Side-chain swaps in an antibody Fv against a thioredoxin fold domain-containing protein

The target is a thioredoxin fold domain-containing protein from Ilumatobacteraceae: MNINTETREKRNLFARTRADAATTSPTVEPVIELDDDSFPTAITGCITIVDFWAPWCGPCKTLHPMFDKLADKHGTHPKLQFARVNVDTSPSAAEAFNIQSIPTLVVLNQSGQELDREVGLPGKRRLQRLARNARHTLSKGERQ

The starting Fv, with heavy (HC) and light (LC) chains each numbered sequentially: VH: EVQLQESGTELVKPGASVKISCKASGYTSTRATMHWVKQRPEQGLEWIGYIYLRTGLTKYNEKFKVKATLTADQSSSTAYMQLNSLTSEDSAVYFCKRRDLSEENYEYWGQGTTLTVSS VL: DIELTQSPSSLSASLGGKVTITCKASQDVFSGLGWYQHKPGKGPRLLIHYTSELQPGIPSRFRGSGSGRDYSFSISNLEGGDIATYYCLQIKFGYTFGGGTKLEIK

The two are predicted to dock like this:
């Protein structure tokens, strides 16, 4: 029995991914806006650093420009991407990743498994470490 | 502790609509999803959809997209599911489930509402 | 859509024994799978969340494990109160229940 597991057609018009050859290239931002419908496809094939946030969250707004800068520095790597998920518009994603407070950053490997997480507002050094560790993981995997 | 009370047993005619309620009591947060689940004897559980209480955002199982409409009233802490164009296949027990997205990550279930669509 | 194939559909076991139920997903669900107990006349009860996270108040004789597409749930030291239907549920890509397993104890 052939089971087609890729039946999701709805795409958030503002959610796009930087993914090699498998999907449409992002057109606008180094940080990709994801939602409950787009994140399953987007997280396959790349290491993804995800910023879970909401409009009512003051520390999240403080994190946004720091995260944007990080994405600008590292987001050109073809298998490393930076994403943002609004928990008020994507409660399923928040449940799926057990997000209990925000901001929370989650680092996912190329198969979507969690590698690391940071709860609360990180400092700049912690942010750089998350990106550095993701790049190191990719360097080891790219010898295939 | 949160408790969920569903509306009582419903007996309705084919072709009609029904609105089932699920009222939360105890401490509640609006950062929660209220889910609905259908249970027919011998057929197990089917997820219908949810409503996110904070924003009113809904998501539906494609099978139920036309059949069901989910709403909520924050002021009364009550979620509703309307089922339309009832047939005998809609006769089932319907459960509400609340999933808090809080630190404790607990979930709570109603006692079930039995719907009988008479022929 | 994700399908969950739950096996077996029914079980019979002895008091004090152990049973194992499996749930196979049509694609990787990244450990986003839980286990529920459902007794007639009551709402379902979440026993295990995220593959292996035992819920508060649930005895440790209930256990879950697995990864990828393949998940297992076991009950040790079976008691009469364990007579129920058990379901897996994946939460990573929408919400999908398995077909259920009726447990009888003799």
């Amino acid at each position: 029995m052939n089971i087609n597991t890729e039946t999701r057609e709805k795409r958030n018009l503002f959610a796009r991914t930087r993914a090699d050859a498998a999907t449409t290239s992002p057109t606008v931002e180094p940080v990709i806006e994801l939602d409950d419908d787009s994140f399953p496809t987007a997280i396959t094939g790349c290491i993804t650093i995800v910023d879970f946030w909401a409009p009512w969250c003051g520390p999240c707004k403080t994190l946004h420009p720091m995260f944007d800068k990080l994405a600008d520095k590292h987001g050109t790597h073809p298998k490393l991407q930076f994403a943002r998920v609004n928990v008020d518009t994507s409660p399923s994603a928040a449940e799926a990743f057990n997000i209990q407070s925000i901001p929370t950053l989650v680092v996912l490997n190329q198969s979507g498994q969690e590698l690391d997480r940071e709860v609360g507002l990180p400092g700049k050094r912690r942010l750089q470490r998350l990106a550095r560790n993701a790049r190191h993981t990719l360097s080891k995997g790219e010898r295939q | 502790e949160v408790q969920l009370q569903e509306s009582g047993t419903e007996l309705v005619k084919p072709g009609a609509s029904v609105k089932i309620s699920c009222k939360a009591s105890g401490y509640t947060s609006t950062r929660a999803t209220m889910h609905w689940v259908k249970q027919r004897p011998e057929q197990g559980l089917e997820w219908i959809g949810y409503i996110y209480l904070r924003t009113g955002l809904t998501k539906y199982n494609e099978k139920f997209k036309v059949k069901a409409t989910l709403t909520a009233d924050q002021s009364s802490s009550t979620a509703y599911m309307q089922l339309n164009s009832l047939t005998s296949e809609d006769s089932a027990v319907y459960f509400c489930k609340r999933r808090d997205l809080s630190e404790e990550n607990y979930e709570y279930w109603g006692q079930g509402t039995t719907l009988t669509v008479s022929s | 859509d994700i399908e969950l194939t739950q096996s077996p559909s029914s079980l019979s076991a002895s008091l004090g024994g152990k049973v194992t139920i499996t749930c196979k997903a049509s694609q990787d669900v990244f450990s986003g799978l839980g286990w529920y107990q459902h007794k007639p006349g009551k709402g379902p009860r979440l026993l295990i969340h995220y593959t292996s996270e035992l819920q508060p108040g649930i005895p440790s004789r209930f256990r879950g494990s697995g990864s990828g597409r393949d998940y297992s749930f076991s009950i040790s030291n079976l008691e009469g109160g364990d007579i129920a239907t058990y379901y897996c549920l994946q939460i990573k890509f929408g919400y999908t229940f398995g077909g259920g397993t009726k447990l009888e104890i003799k």

All structures and binding outcomes here are computed predictions, not measurements.

LC Gln27Arg/Tyr95Asn is predicted to be severely damaging relative to the starting design. In CDR-L3, Tyr95 hydrogen-bonds to target Glu95, while Gln27 in CDR-L1 has no consistent contact. The variant cannot be placed reliably on the target, and either swap could be responsible.

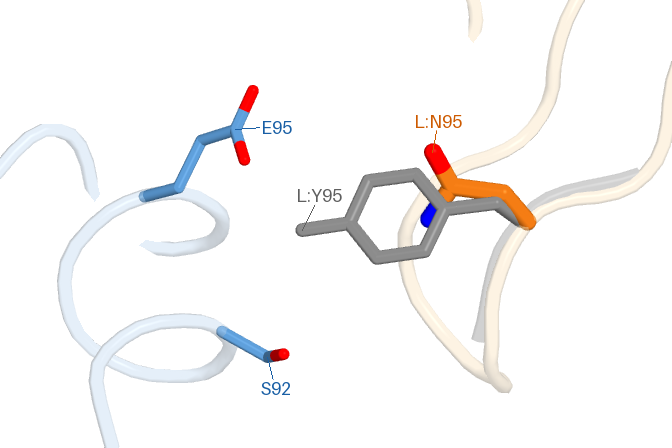
LC Tyr95Asn overlaid on the earlier pose near target Ser92 and Glu95, with the old side chain gray, the new orange and target residues blue. These views use one predicted model apiece and draw its polar contacts as dashes; a bond that most other predictions lack is treated as absent in the text.

HC Tyr52Phe/Leu101Tyr is predicted to destabilize the complex. Tyr52 in CDR-H2 hydrogen-bonds to target Asp88, and Leu101 in CDR-H3 rests against target Pro91 and Glu95. Phenylalanine lacks the hydroxyl for that bond, a plausible cost, but the pose is uncertain and the swaps cannot be separated.

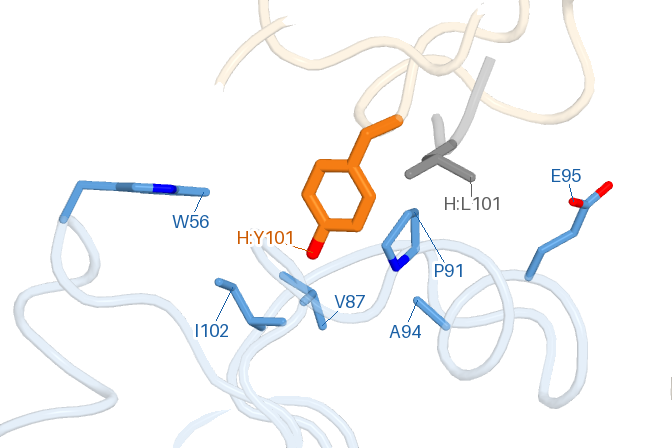
HC Leu101Tyr with target Val87, Pro91, Ala94 and Glu95.

LC Lys92Ser is predicted to be advantageous and becomes the current lead. The CDR-L3 lysine lies against target Ala96 and Phe97, whereas serine only grazes Pro40 and Ala96. LC Phe30 gains contact with target Pro40 and Ile43, and LC His49 bonds to the target Glu95 backbone. Removing a charge from this nonpolar patch may let neighboring residues settle closer.

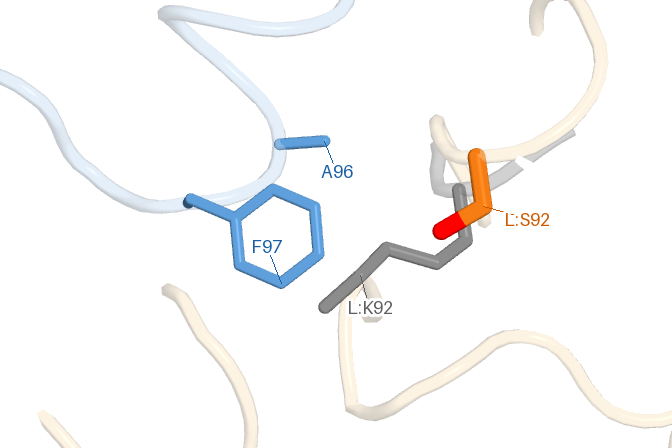
LC Lys92Ser beside target Ala96 and Phe97.

For HC Tyr52Leu, the prediction is strong destabilization, with no dependable pose. Tyrosine both bonds to target Asp88 and lies against Asp88 and Pro91. Leucine offers neither hydroxyl nor ring, and this isolated swap suggests that hydrophobicity alone is insufficient here.

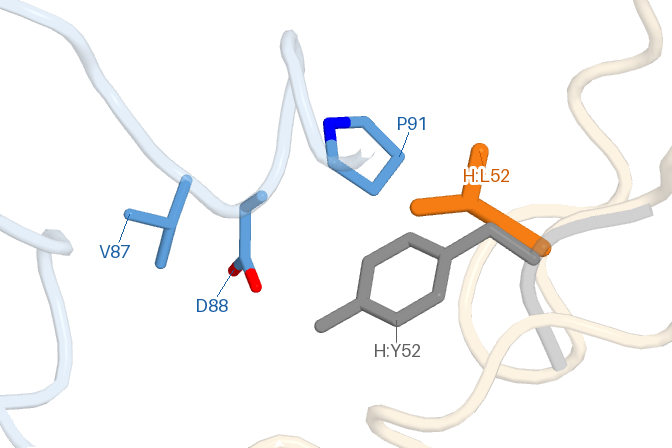
HC Tyr52Leu overlaid on the earlier pose near target Val87, Asp88 and Pro91.

LC Glu53Gln/Tyr95Trp is predicted to stabilize the complex greatly, and both swaps are carried forward. Gln53 in CDR-L2 keeps the hydrogen bond to target Asn98 while shedding a negative charge. Trp95 gives up tyrosine's bonds to target Ser92 and Glu95 and makes no lasting contact, so any benefit from it is probably indirect.

Elsewhere, HC Thr33 gains a hydrogen bond to target Glu95, and HC Glu107 no longer sits close to that like charge. LC Ser31 and His49 bond to the backbone of target Ser111 and Ala96, respectively, while LC Phe30 leaves target Ser111 and Gly112. This rearrangement may explain the gain, but neither swap can be credited alone.

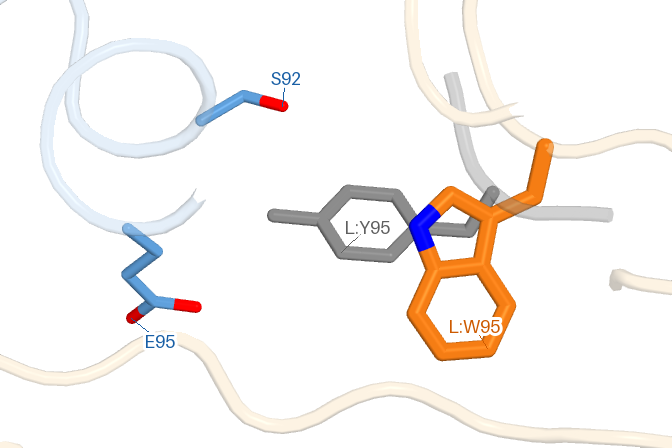
LC Tyr95Trp with target Ser92 and Glu95.

Combining HC Arg54Gly with LC Ser31Asp is predicted to be highly damaging. Arg54 in CDR-H2 forms a salt bridge with target Asp88 and leans on Trp56, and glycine can do neither. Aspartate is also a poor donor to replace Ser31 at the target Ser111 backbone. With no credible pose, both explanations remain tentative.

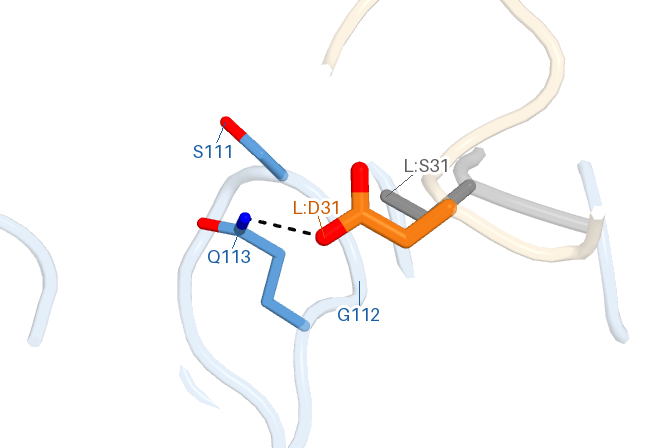
LC Ser31Asp near target Ser111, Gly112 and Gln113.

HC Leu101Phe/LC Ser92Trp is predicted to be tolerated, with no clear gain, so the current lead stands. Phe101 adds target Ala94 to leucine's contact with Glu95. Trp92 spreads from target Pro40 across Phe39, Ala93, Ala96 and Phe97. Both sites evidently have room for a ring, and bulk alone seems unlikely to explain the earlier result with LC Lys92.

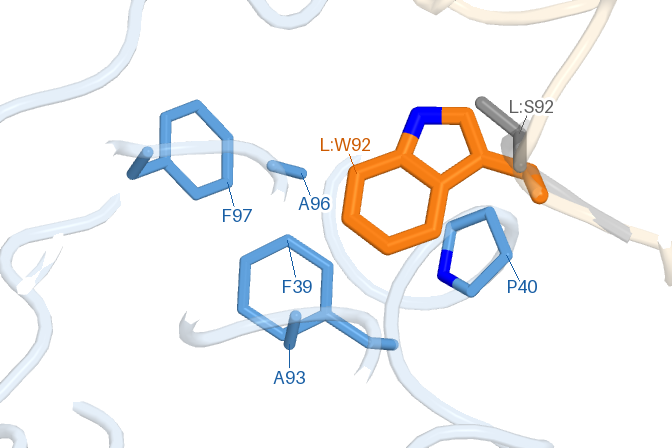
LC Ser92Trp with target Phe39, Pro40, Ala93, Ala96 and Phe97.

With HC Asn105Tyr/LC Ser31Asn, the complex is predicted to be greatly destabilized. In CDR-H3, Tyr105 trades asparagine's hydrogen bond to target Gln100 for contact with Asn98, while Asn31 retains the bond to the target Ser111 backbone. LC Gln53, Phe30 and Tyr50 lose interactions with target Asn98, Ile43 and Gly112, respectively. The new ring may displace Gln53, though its effect is not isolated.

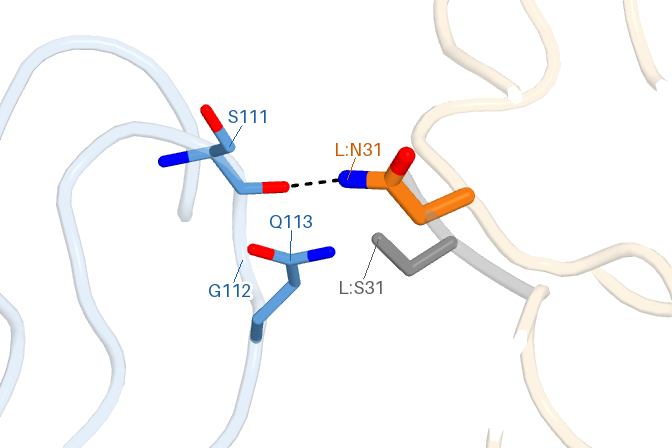
LC Ser31Asn near target Ser111, Gly112 and Gln113.

HC Ala32Val/LC Ser31Lys is predicted to be very damaging, and its placement is unresolved. Ala32 in CDR-H1 only brushes target Glu95, while Ser31 bonds to the target Ser111 backbone. Both replacements are larger and might crowd these sites, but the contacts do not establish a cause.

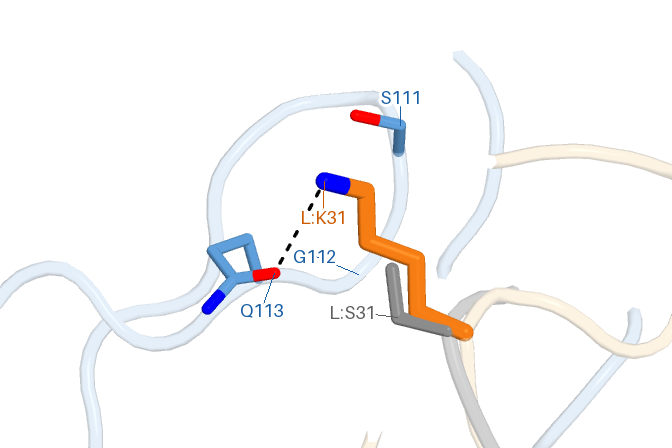
LC Ser31Lys near target Ser111, Gly112 and Gln113.

LC Phe30Ala/Tyr50Arg is predicted to destabilize the complex sharply. In CDR-L1, Ala30 abandons phenylalanine's contacts with target Pro40, Thr41 and Ile43 and touches Gly112 instead. In CDR-L2, Arg50 still meets target Phe97 but loses the backbone bond to Gly112, and its new salt bridge to target Glu114 brings it near the like-charged Arg117. LC Ser31 and Gln53 also lose their hydrogen bonds. The added ion pair apparently cannot offset these losses.

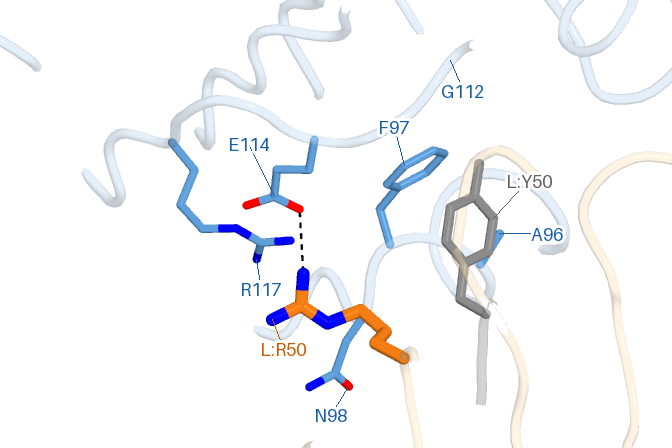
LC Tyr50Arg with target Phe97, Gly112, Glu114 and Arg117.

A large destabilization is predicted for HC Tyr50Asn/Arg99Pro. Tyr50 in CDR-H2 bonds to target Asp36 and covers Pro91, whereas the shorter asparagine scarcely reaches Ser92. Arg99 in CDR-H3 bonds to target Asn98 and the Glu95 backbone, but proline has no donor and only skims Glu95. Lost reach and hydrogen bonding at either site could account for the result.

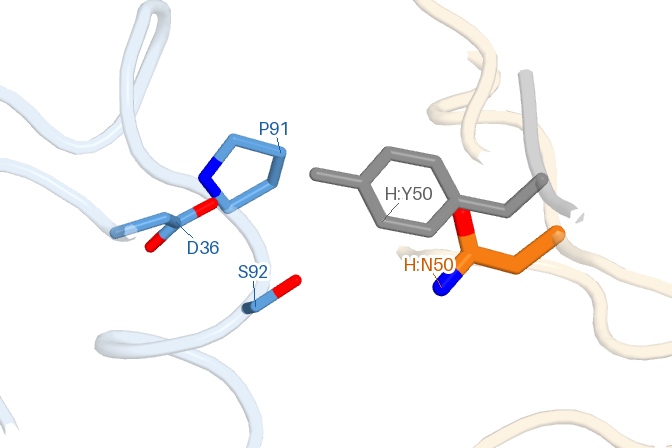
HC Tyr50Asn with target Asp36, Pro91 and Ser92.

HC Thr33Ser/Leu57Asn is predicted to be severely damaging and yields no trustworthy pose. Thr33 in CDR-H1 bonds to target Glu95 and touches Pro91, while Leu57 in CDR-H2 covers target Thr89 and Pro91. Losing a methyl group and making the leucine site polar may together strip nonpolar cover from that proline.

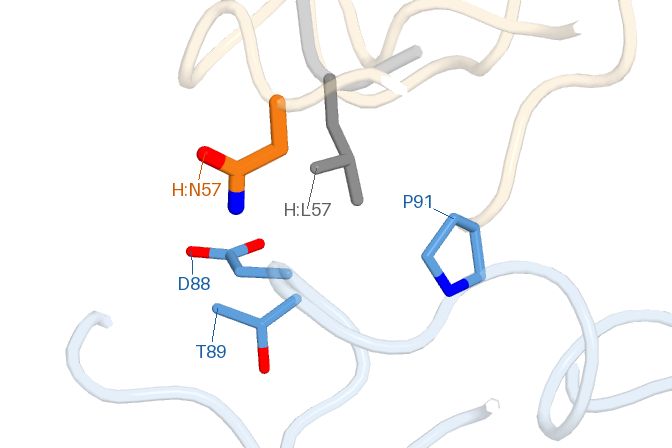
HC Leu57Asn near target Asp88, Thr89 and Pro91.

The pairing HC Lys59Tyr/LC Tyr50His is predicted to destabilize the complex heavily. Tyrosine cannot reproduce the CDR-H2 lysine's salt bridge to target Asp37. Histidine may be too short to lie on target Phe97 and bond to the Gly112 backbone as LC Tyr50 does. The pose is too uncertain to confirm either idea.

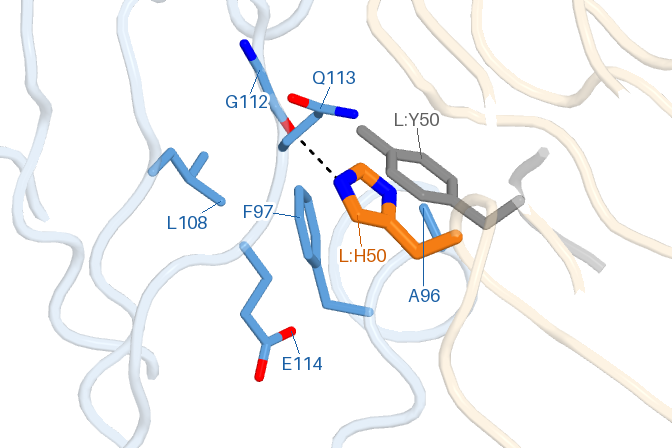
LC Tyr50His near target Ala96, Phe97 and Gly112.

On its own, LC Ile91Met is predicted to be damaging. Both side chains contact target Ala96 from CDR-L3, but their surroundings shift. LC Ser31 loses its backbone partner, target Ser111, and LC His49 switches from the target Ala96 backbone to Glu95. HC Leu101 moves from target Glu95 to Val87, and HC Arg99 gains a bond to the target Ile99 backbone. Branched isoleucine may hold the interface in register better than flexible methionine.

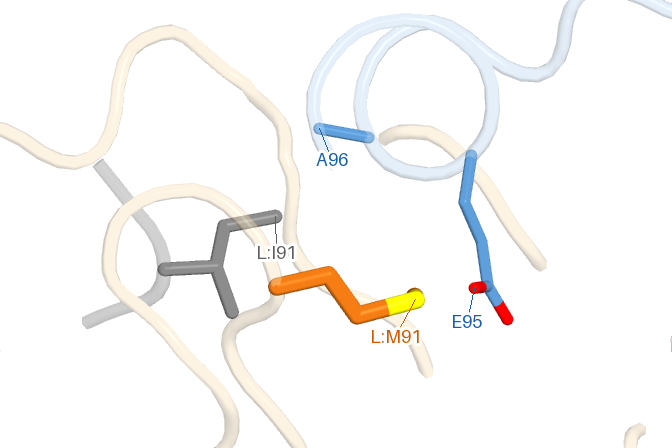
LC Ile91Met beside target Glu95 and Ala96.

HC Arg99Lys/Ser102Ile is predicted to be strongly damaging. Lys99 keeps the bond to target Asn98 but loses arginine's bond to the Glu95 backbone. Where CDR-H3 Ser102 bonds through its backbone to target Gln100, the new isoleucine pairs backbones with target Ile99 and touches target Ser101 and Ile102. LC Phe30 also leaves target Ile43. The fresh contacts leave the size of the penalty largely unexplained.

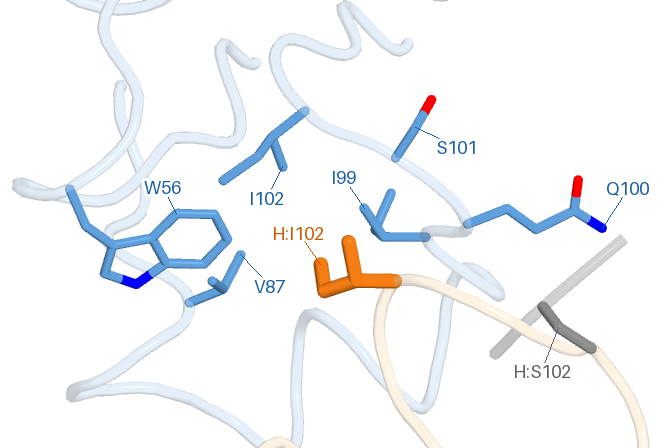
HC Ser102Ile near target Ile99, Gln100, Ser101 and Ile102, with the old binder overlaid on the new pose.

The best design overall carries LC Glu53Gln/Lys92Ser/Tyr95Trp with an unchanged HC. Its interface is confidently modelled, and it is predicted to be far more advantageous than the start.

Its sequence is: VH: EVQLQESGTELVKPGASVKISCKASGYTSTRATMHWVKQRPEQGLEWIGYIYLRTGLTKYNEKFKVKATLTADQSSSTAYMQLNSLTSEDSAVYFCKRRDLSEENYEYWGQGTTLTVSS VL: DIELTQSPSSLSASLGGKVTITCKASQDVFSGLGWYQHKPGKGPRLLIHYTSQLQPGIPSRFRGSGSGRDYSFSISNLEGGDIATYYCLQISFGWTFGGGTKLEIK

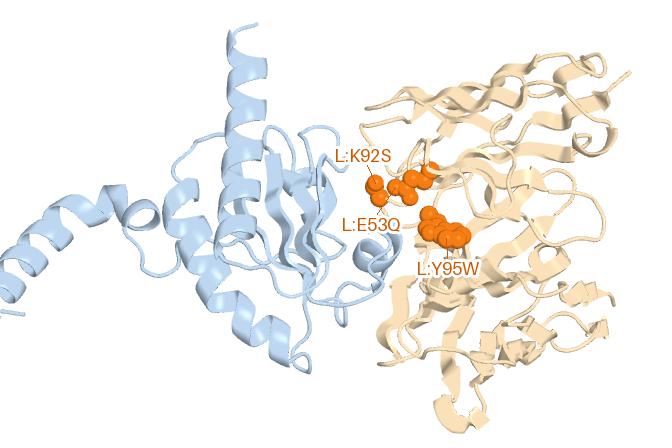
The whole final complex, with the target pale blue, the binder pale orange and side chains that differ from the start as orange spheres.

The predictions favor an HC that meets the target's acidic residues with donors and positive charges: Tyr50 and Lys59 for target Asp36 and Asp37, Tyr52 and Arg54 for Asp88, and Thr33 for Glu95. They also favor nonpolar cover of target Pro91, notably by HC Leu57, and polar HC Arg99 and Asn105 beside target Asn98 and Gln100.

On the LC, the favored pattern is aromatic Phe30 and Tyr50 against target Pro40, Ile43 and Phe97, branched Ile91 against Ala96, and small Ser31 at the Ser111 backbone. An uncharged residue suits LC position 92, and Gln53 with Trp95 is favored as a pair.

The clearest choices to avoid, each isolated by a single swap, are leucine at HC 52, methionine at LC 91 and lysine at LC 92. The other preferences rest on contacts and paired swaps and are less certain. Extra contact area or a new salt bridge does not by itself improve predicted binding, particularly when existing hydrogen bonds are lost.